# Mutations in a nanobody designed against a bacterial PIN domain-containing protein

The target was a bacterial PIN domain-containing protein: MVILVDTNIIIDALANREPYADDAKRIMEKCAAREITGILAAHSIPNLFYILRKNFSQEERRFLLKNLCEIFQISDLNEKKIVAALENNAFSDFEDGLQEECAVESMADYIVIRNPADFKHSRVKVILPDELLRELEKN

The starting binder was a nanobody, numbered sequentially along its chain: QLQLVESGGGLVQAGGSMRLSCAASGSSSINYSGWHRQAPGKQRELVAAIWELFTYYDDSVKGRFTISRDNTKNTVYLQMNSLKVEDTAVYYCARFVSIDGEAGLYWGQGTQVTVSS

Folding the sequences together gives this model.
């Protein structure tokens, strides 16, 4: 199974945001164990570096994000994906559209998100963290 | 209410060992923990950190210091072996926790470690 993980799911895990943190951490653990293949869009990394500055020193952020890159595969950004996301009027949020372009290129089975409405026109299936965890338990 | 209680500091001779402890008295889930130190006239620096299964050590302490945690006691440890005079500093525990829906990095009051030659 291949999933693209939305930046907000990673923030939930790293910033310990209740009530979302536990499911986000469990998904991250399964990616670390290679039970599933987790993908992040490359722009998630600089976004996380900026967001975490309120609580963490630069050294701490480098530690956290370097290890995040060990857990997840990073889908690069190139002009073709950027232009495609800019032309994609199905997404009101450009960065969400860019994550979807990464998910399409990676042939992800799901995009993991908290708010399905943000992705209602997605070409890739969307799934909530708790739904994904239940799906993995069915096997 | 969350409080961080640091213990284990004091005076030790060079080559000796010491273990620092950082207990949290709250009921919050703790994911990230770090030990920082500040020597006289220097800036506070990250010495060791633990996040999930990952650990970090500053190059100056690699192989001598070990960070660990006991989730049942809500406590993080720093085992310090082969201590050097340059390890003399105030050591601070930092833990990322959520209290009443507000997540943040919380700091202990610091514990003095003095390594004599």
């Amino acid at each position: 199974m291949v999933i693209l993980v939305d930046t907000n799911i990673i923030i939930d895990a790293l910033a310990n945001r209740e009530p979302y943190a536990d499911d986000a951490k469990r998904i991250m653990e399964k990616c670390a164990a290679r039970e599933i293949t987790g993908i992040l869009a490359a722009h998630s990394i600089p976004n996380l570096f900026y967001i975490l500055r309120k609580n963490f020193s630069q050294e701490e952020r480098r530690f956290l994000l370097k290890n995040l890159c060990e857990i997840f595969q990073i889908s690069d950004l190139n002009e073709k994906k950027i232009v495609a996301a800019l032309e994609n009027n199905a997404f009101s949020d450009f960065e969400d559209g860019l994550q979807e372009e990464c998910a399409v290129e990676s042939m992800a089975d799901y995009i993991v998100i908290r708010n399905p409405a943000d992705f209602k026109h997605s070409r890739v299936k969307v799934i909530l963290p708790d739904e994904l965890l239940r799906e993995l338990e069915k096997n | 209410q969350l409080q961080l209680v640091e213990s284990g500091g004091g005076l030790v001779q060079a080559g000796g060992s010491m273990r620092l402890s950082c207990a949290a008295s709250g009921s919050s889930s703790i994911n990230y923990s770090g030990w920082h130190r500040q020597a006289p006239g220097k800036q506070r620096e990250l010495v060791a950190a633990i996040w999930e299964l990952f650990t970090y050590y500053d190059d100056s302490v690699k192989g001598r210091f070990t960070i660990s945690r006991d989730n049942t006691k809500n406590t993080v440890y720093l085992q310090m072996n082969s201590l050097k005079v340059e390890d003399t500093a105030v050591y601070y525990c930092a833990r990322f926790v959520s209290i009443d829906g507000e997540a943040g990095l919380y700091w202990g009051q610091g514990t003095q470690v003095t390594v004599s030659s």

All structures and effects described here were computed, and none was confirmed by experiment.

## Y32N

The Y32N mutant, altered in CDR1, was predicted to bind far worse than the starting design, which remained the reference (the best design so far, on which each mutant was built). Tyr32 had rested against target Phe56, Glu60 and Phe63 and formed a hydrogen bond with Glu60. With asparagine, the binder could not be placed reliably on the target. A short amide probably could neither cover the aromatic surface nor reach the glutamate.

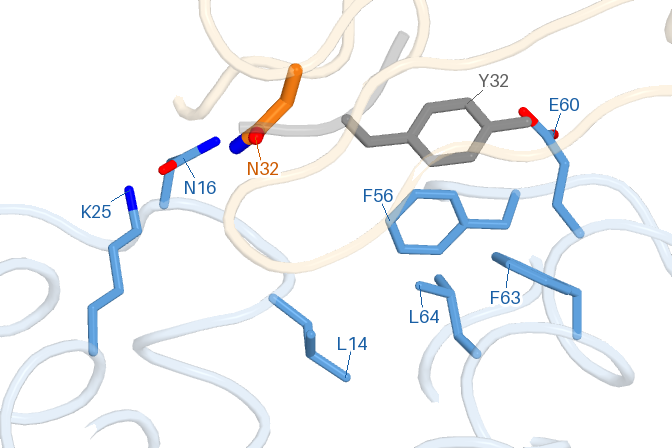
Y32N is shown near target Phe56, Glu60 and Phe63, with the old side chain in gray, the new one in orange and target residues in blue. Throughout, dashed lines are the polar contacts of just the one model drawn; the text counts only contacts that most of the models share.

## A103D

A103D, in CDR3, was predicted to boost binding greatly, and this mutant became the reference. Ala103 had only grazed target Ala15, Asn16 and Asn55, whereas the aspartate lay against Ala15 and formed a salt bridge with target Arg17. Pairing with that positive charge was the likeliest source of the gain. Contacts also shifted elsewhere, including new hydrogen bonds from binder Ser29 to target Lys25 and from binder Asn31 to the backbone of target Ala13.

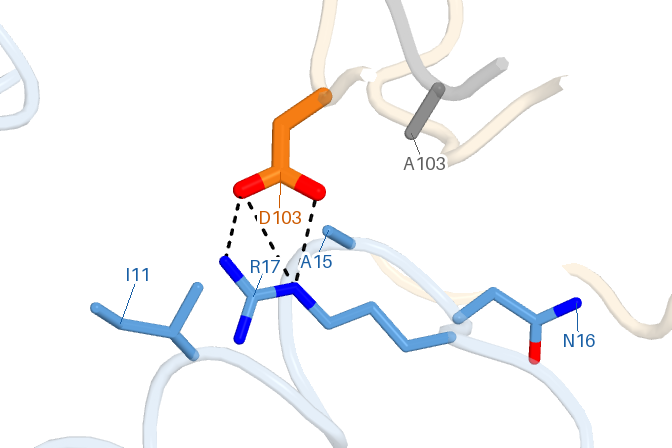
A103D is shown with target Ile11, Ala15, Asn16 and Arg17.

## V97I

The predicted effect of V97I, also in CDR3, was strongly negative, so valine was retained. Val97 had made marginal contact with target Ala15 and Asn16, and isoleucine made no consistent contact at all. The contacts did not explain so large a penalty for one added methylene group.

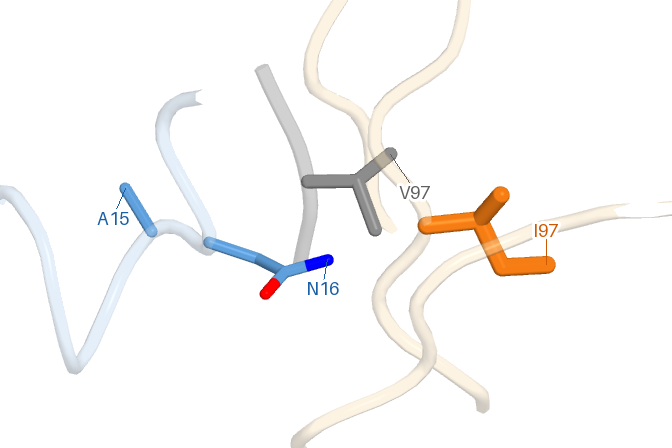
V97I is shown beside target Ala15 and Asn16.

## I30F

The CDR1 mutant I30F was a better predicted binder and replaced the reference. Ile30 had brushed target Lys25, and phenylalanine was only loosely in touch with Lys25 and Asn16. The neighbouring binder residue Asn31, however, settled against target Ala13 and Leu14, while binder Ser29 lost its hydrogen bond to Lys25. The ring may therefore have acted indirectly, by adjusting how the loop sat.

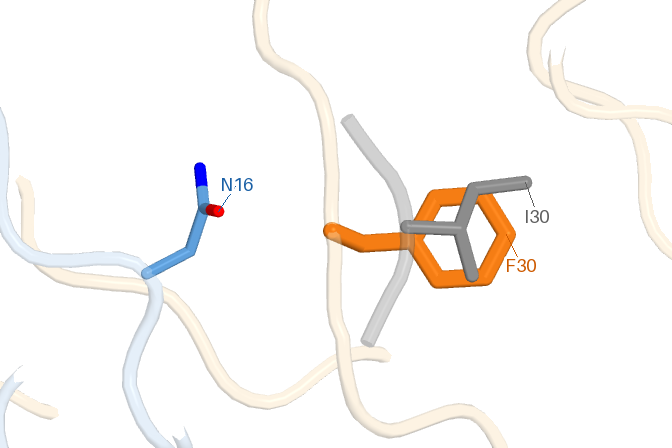
I30F is shown next to target Asn16.

## S98D

S98D, in CDR3, was predicted to diminish binding sharply and was discarded. Ser98 had lain against target Arg17, its backbone hydrogen-bonded to that of target Ala15. The mutant gave no dependable binding geometry. Although an aspartate near an arginine might seem attractive, a larger, charged group may have been hard to accommodate where the two backbones ran so close.

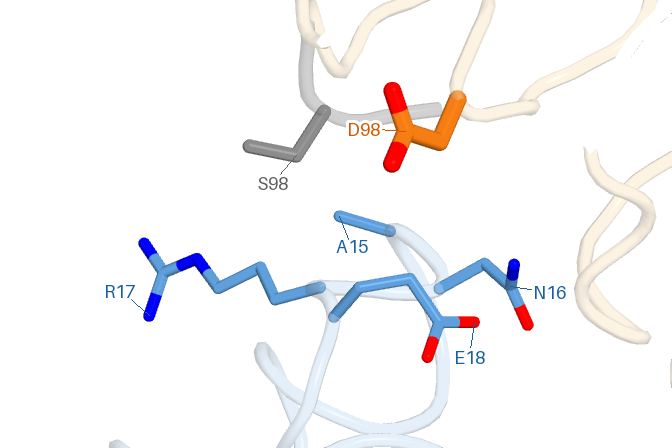
S98D is shown with the mutant laid onto the reference pose, near target Ala15, Asn16, Arg17 and Glu18.

## E52L

With E52L in CDR2, the nanobody was predicted to bind better, and the mutation joined A103D and I30F in the reference. Glu52 had touched target Met28 while holding its negative charge near target Glu29. Leucine kept the Met28 contact and also met target Lys25. It plausibly helped by removing the repulsion and offering a nonpolar surface to the methionine and the lysine's aliphatic stem. Nearby, binder Trp51 exchanged target Leu68 for Ala13, and binder Asn31 drew back from target Leu14 and Lys25.

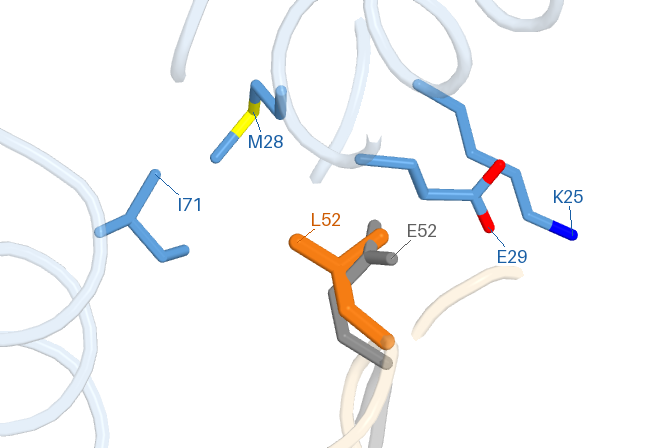
E52L is shown among target Lys25, Met28, Glu29 and Ile71.

## V97Y

V97Y gave a poorer predicted binder, leaving the reference unchanged. Tyrosine leaned on target Asn16, which valine had only skimmed, but the closer contact brought no benefit. Both larger replacements at this CDR3 position had now fared badly, perhaps because valine suited the shape of the loop, although the penalty did not grow with side-chain size.

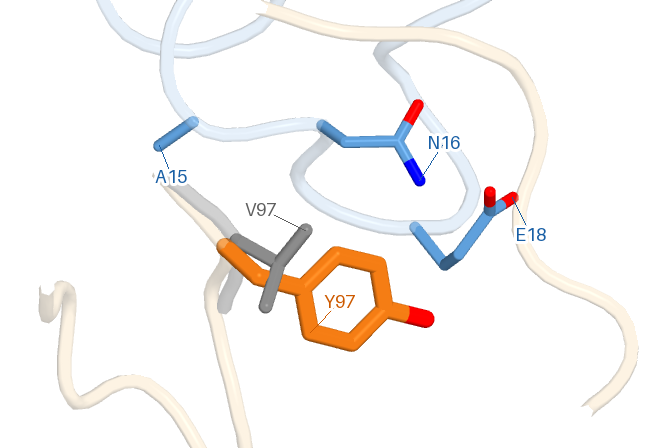
V97Y is shown with target Ala15, Asn16 and Glu18.

## F96W

The CDR3 mutant F96W was predicted to bind much worse and was not kept. Phe96 had nestled among target Leu14, Ala15, Leu52, Asn55 and Phe56, and tryptophan reached the same residues. The differences lay around it, where binder Tyr32 lost target Leu14 and binder Trp51 shifted from target Ala13 back to Leu68. The bulkier indole may have crowded the site and displaced the other aromatic side chains.

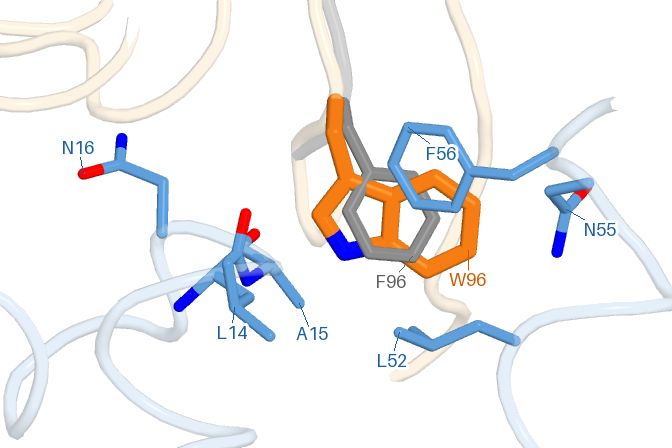
F96W is shown among target Leu14, Ala15, Leu52, Asn55 and Phe56.

## F30L

F30L had a negative predicted effect, and phenylalanine stayed in CDR1. A faint contact with target Asn16 gave way to a faint one with target Lys25, which did little to explain the result. Since phenylalanine outperformed both isoleucine and leucine, its size or flat ring seemed to matter more than hydrophobicity alone.

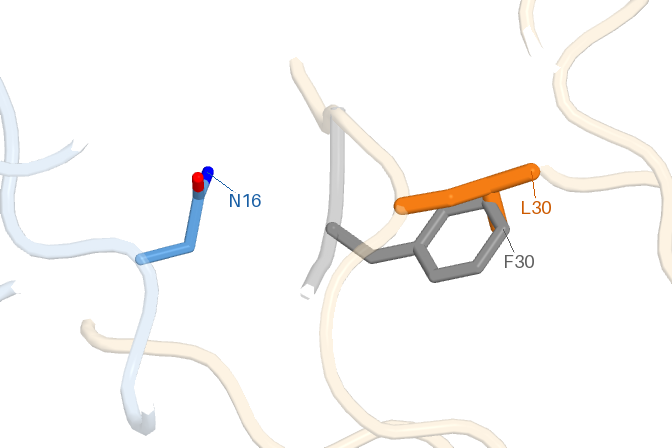
F30L is shown beside target Asn16.

## Y32H

Y32H was predicted to diminish binding severely, so the reference stood. In that design, binder Tyr32 sat against target Leu14, Phe56 and Leu64 while hydrogen-bonding to Glu60. Histidine, like asparagine before it, left the binder's placement uncertain. A smaller, more polar ring was apparently no substitute for one that could span the hydrophobic patch and deliver a hydroxyl to the glutamate.

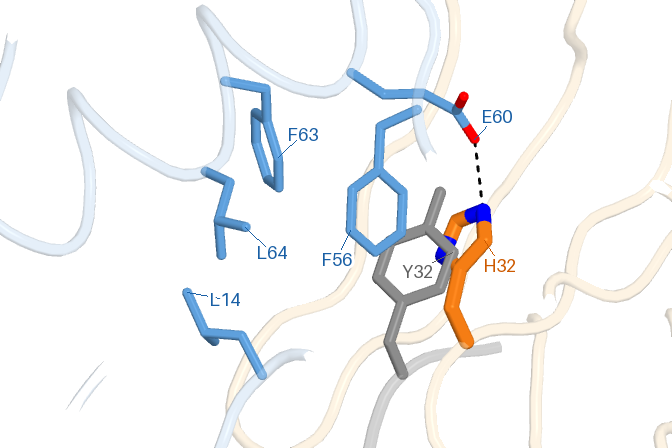
Y32H is shown with target Leu14, Phe56, Glu60, Phe63 and Leu64.

## N31T

The N31T mutant was a poorer predicted binder and was set aside. Asn31, in CDR1, had lain against target Ala13 and hydrogen-bonded to its backbone, whereas threonine contacted target Asn16. Among other shifts, binder Ser29 lost its hydrogen bonds to Asn16, and the backbone of binder Phe30 gained one to target Lys25. The shorter, branched side chain probably could not reproduce the amide's hold on the target backbone.

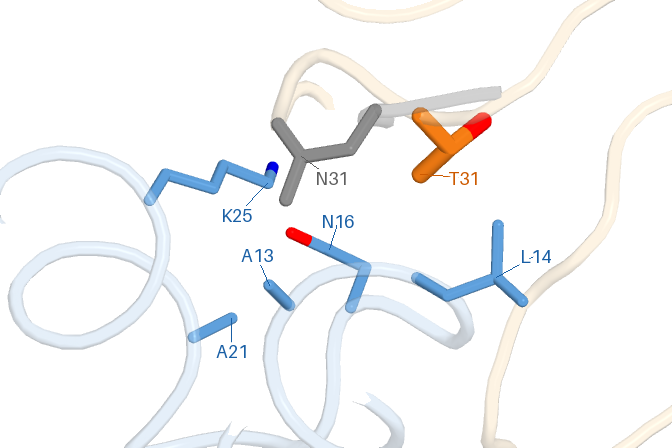
N31T is shown near target Ala13, Leu14, Asn16 and Lys25.

## F96N

For F96N the predicted effect was large and negative, and Phe96 was retained. Asparagine still touched target Phe56 and formed a hydrogen bond to the backbone of target Leu14, but gave up the rest of the ring's packing. Binder Ser29 and Asn31 also lost their hydrogen bonds to target Asn16 and Ala13, respectively. Together with F96W, this suggested a site suited to a nonpolar group of about phenylalanine's size.

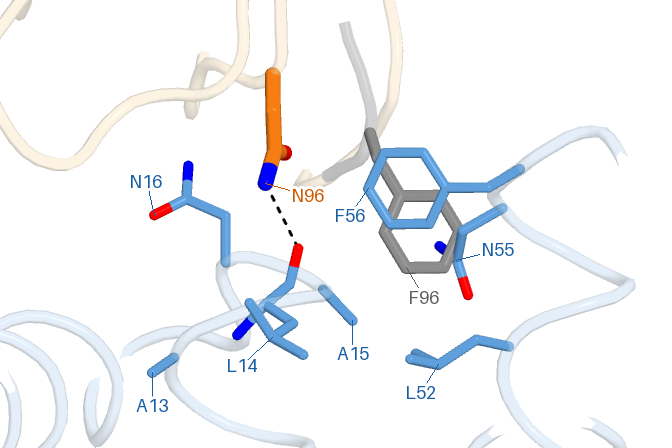
F96N is shown among target Leu14, Ala15, Leu52, Asn55 and Phe56.

## L105Y

L105Y, in CDR3, was predicted to boost binding and was carried into the reference. Leu105 had rested on target Asn55 and Phe56, with a backbone hydrogen bond to Asn55. Tyrosine lost that bond but kept both packing contacts and extended to target Glu60, forming a hydrogen bond there. Its length and hydroxyl appeared to suit a nonpolar surface bordered by an acid. Binder Leu46 also regained contact with target Glu59, while binder Phe96 lost touch with target Leu52.

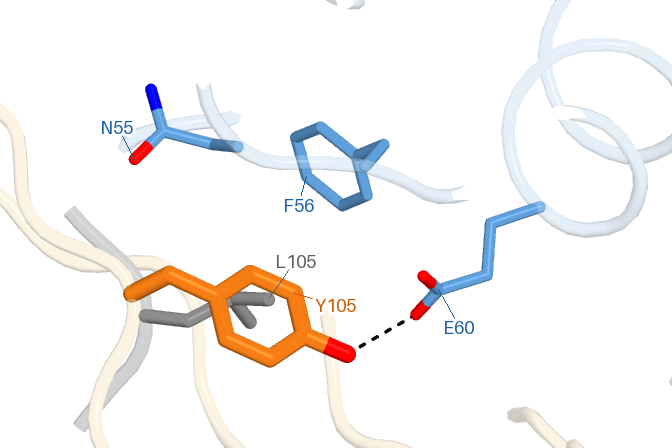
L105Y is shown with target Asn55, Phe56 and Glu60.

## Y105F

The Y105F mutant was predicted to bind far worse, and tyrosine was kept. Phenylalanine still covered target Asn55 and Phe56 but no longer engaged Glu60. Farther away, binder Leu46 lost target Glu59, and binder Ala49 and Trp51 lost target Phe63. Because the mutation removed only the hydroxyl, it supported the inference that tyrosine's advantage came from the hydrogen bond to Glu60.

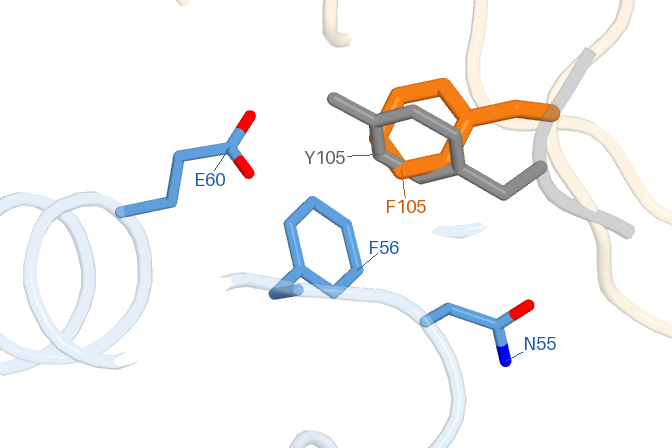
Y105F is shown beside target Asn55, Phe56 and Glu60.

## T55F

T55F, in CDR2, left predicted binding essentially unchanged and was not adopted. Threonine and phenylalanine each made only glancing contact with target Phe63, and the loss of a hydrogen bond between binder Ser29 and target Asn16 had no evident cost. This position seemed too peripheral for a larger side chain to help.

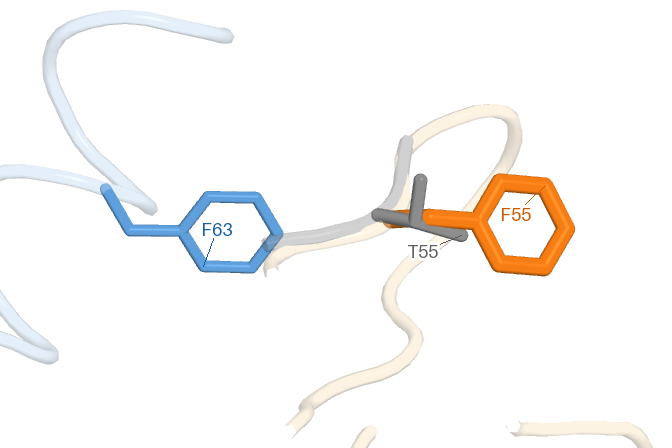
T55F is shown near target Phe63.

## I30F/E52L/A103D/L105Y

The best design overall carried I30F/E52L/A103D/L105Y. It was predicted to bind far better than the starting nanobody, and its interface was modelled with confidence.

Its sequence was: QLQLVESGGGLVQAGGSMRLSCAASGSSSFNYSGWHRQAPGKQRELVAAIWLLFTYYDDSVKGRFTISRDNTKNTVYLQMNSLKVEDTAVYYCARFVSIDGEDGYYWGQGTQVTVSS

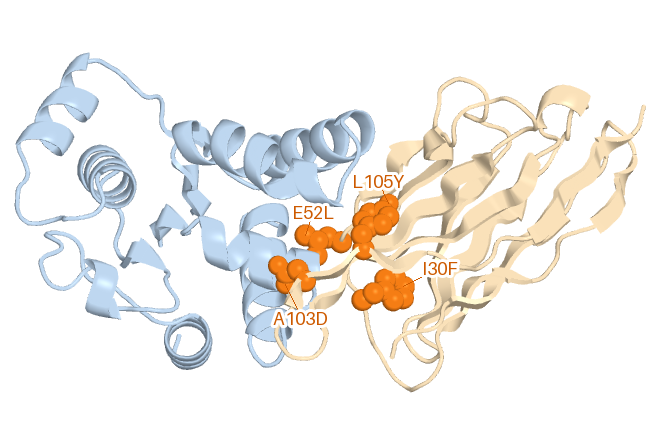
The whole final complex is shown with the target in pale blue, the binder in pale orange and the side chains of I30F/E52L/A103D/L105Y as orange spheres.

## What the predictions favored against this target

The predictions favored an aromatic core over the target's hydrophobic helical surface, with binder Tyr32 and Phe96 covering target Leu14 and Phe56. Every replacement tried at these two binder positions was costly. Binder Trp51, Phe54 and Tyr56 extended the core around target Phe63, although they were never mutated.

Around this core, the preferred polar groups each had a specific partner. Tyrosine hydroxyls at binder positions 32 and 105 met target Glu60, an aspartate at 103 paired with target Arg17, and an asparagine at 31 held the backbone of target Ala13. A small serine at 98 lay where the binder's backbone bonded to that of target Ala15. Leucine was preferred at binder position 52, beside target Met28, while binder Phe30 and Val97 were favored despite little direct contact, possibly for their effect on loop shape.

The predictions argued against acidic side chains at binder positions 52 and 98, smaller polar residues at 32, a bulkier ring or small amide at 96, larger residues at 97, and loss of the hydroxyl at 105. Even conservative mutations such as V97I and Y105F carried large predicted penalties, so chemical similarity was a poor guide to what this interface would tolerate.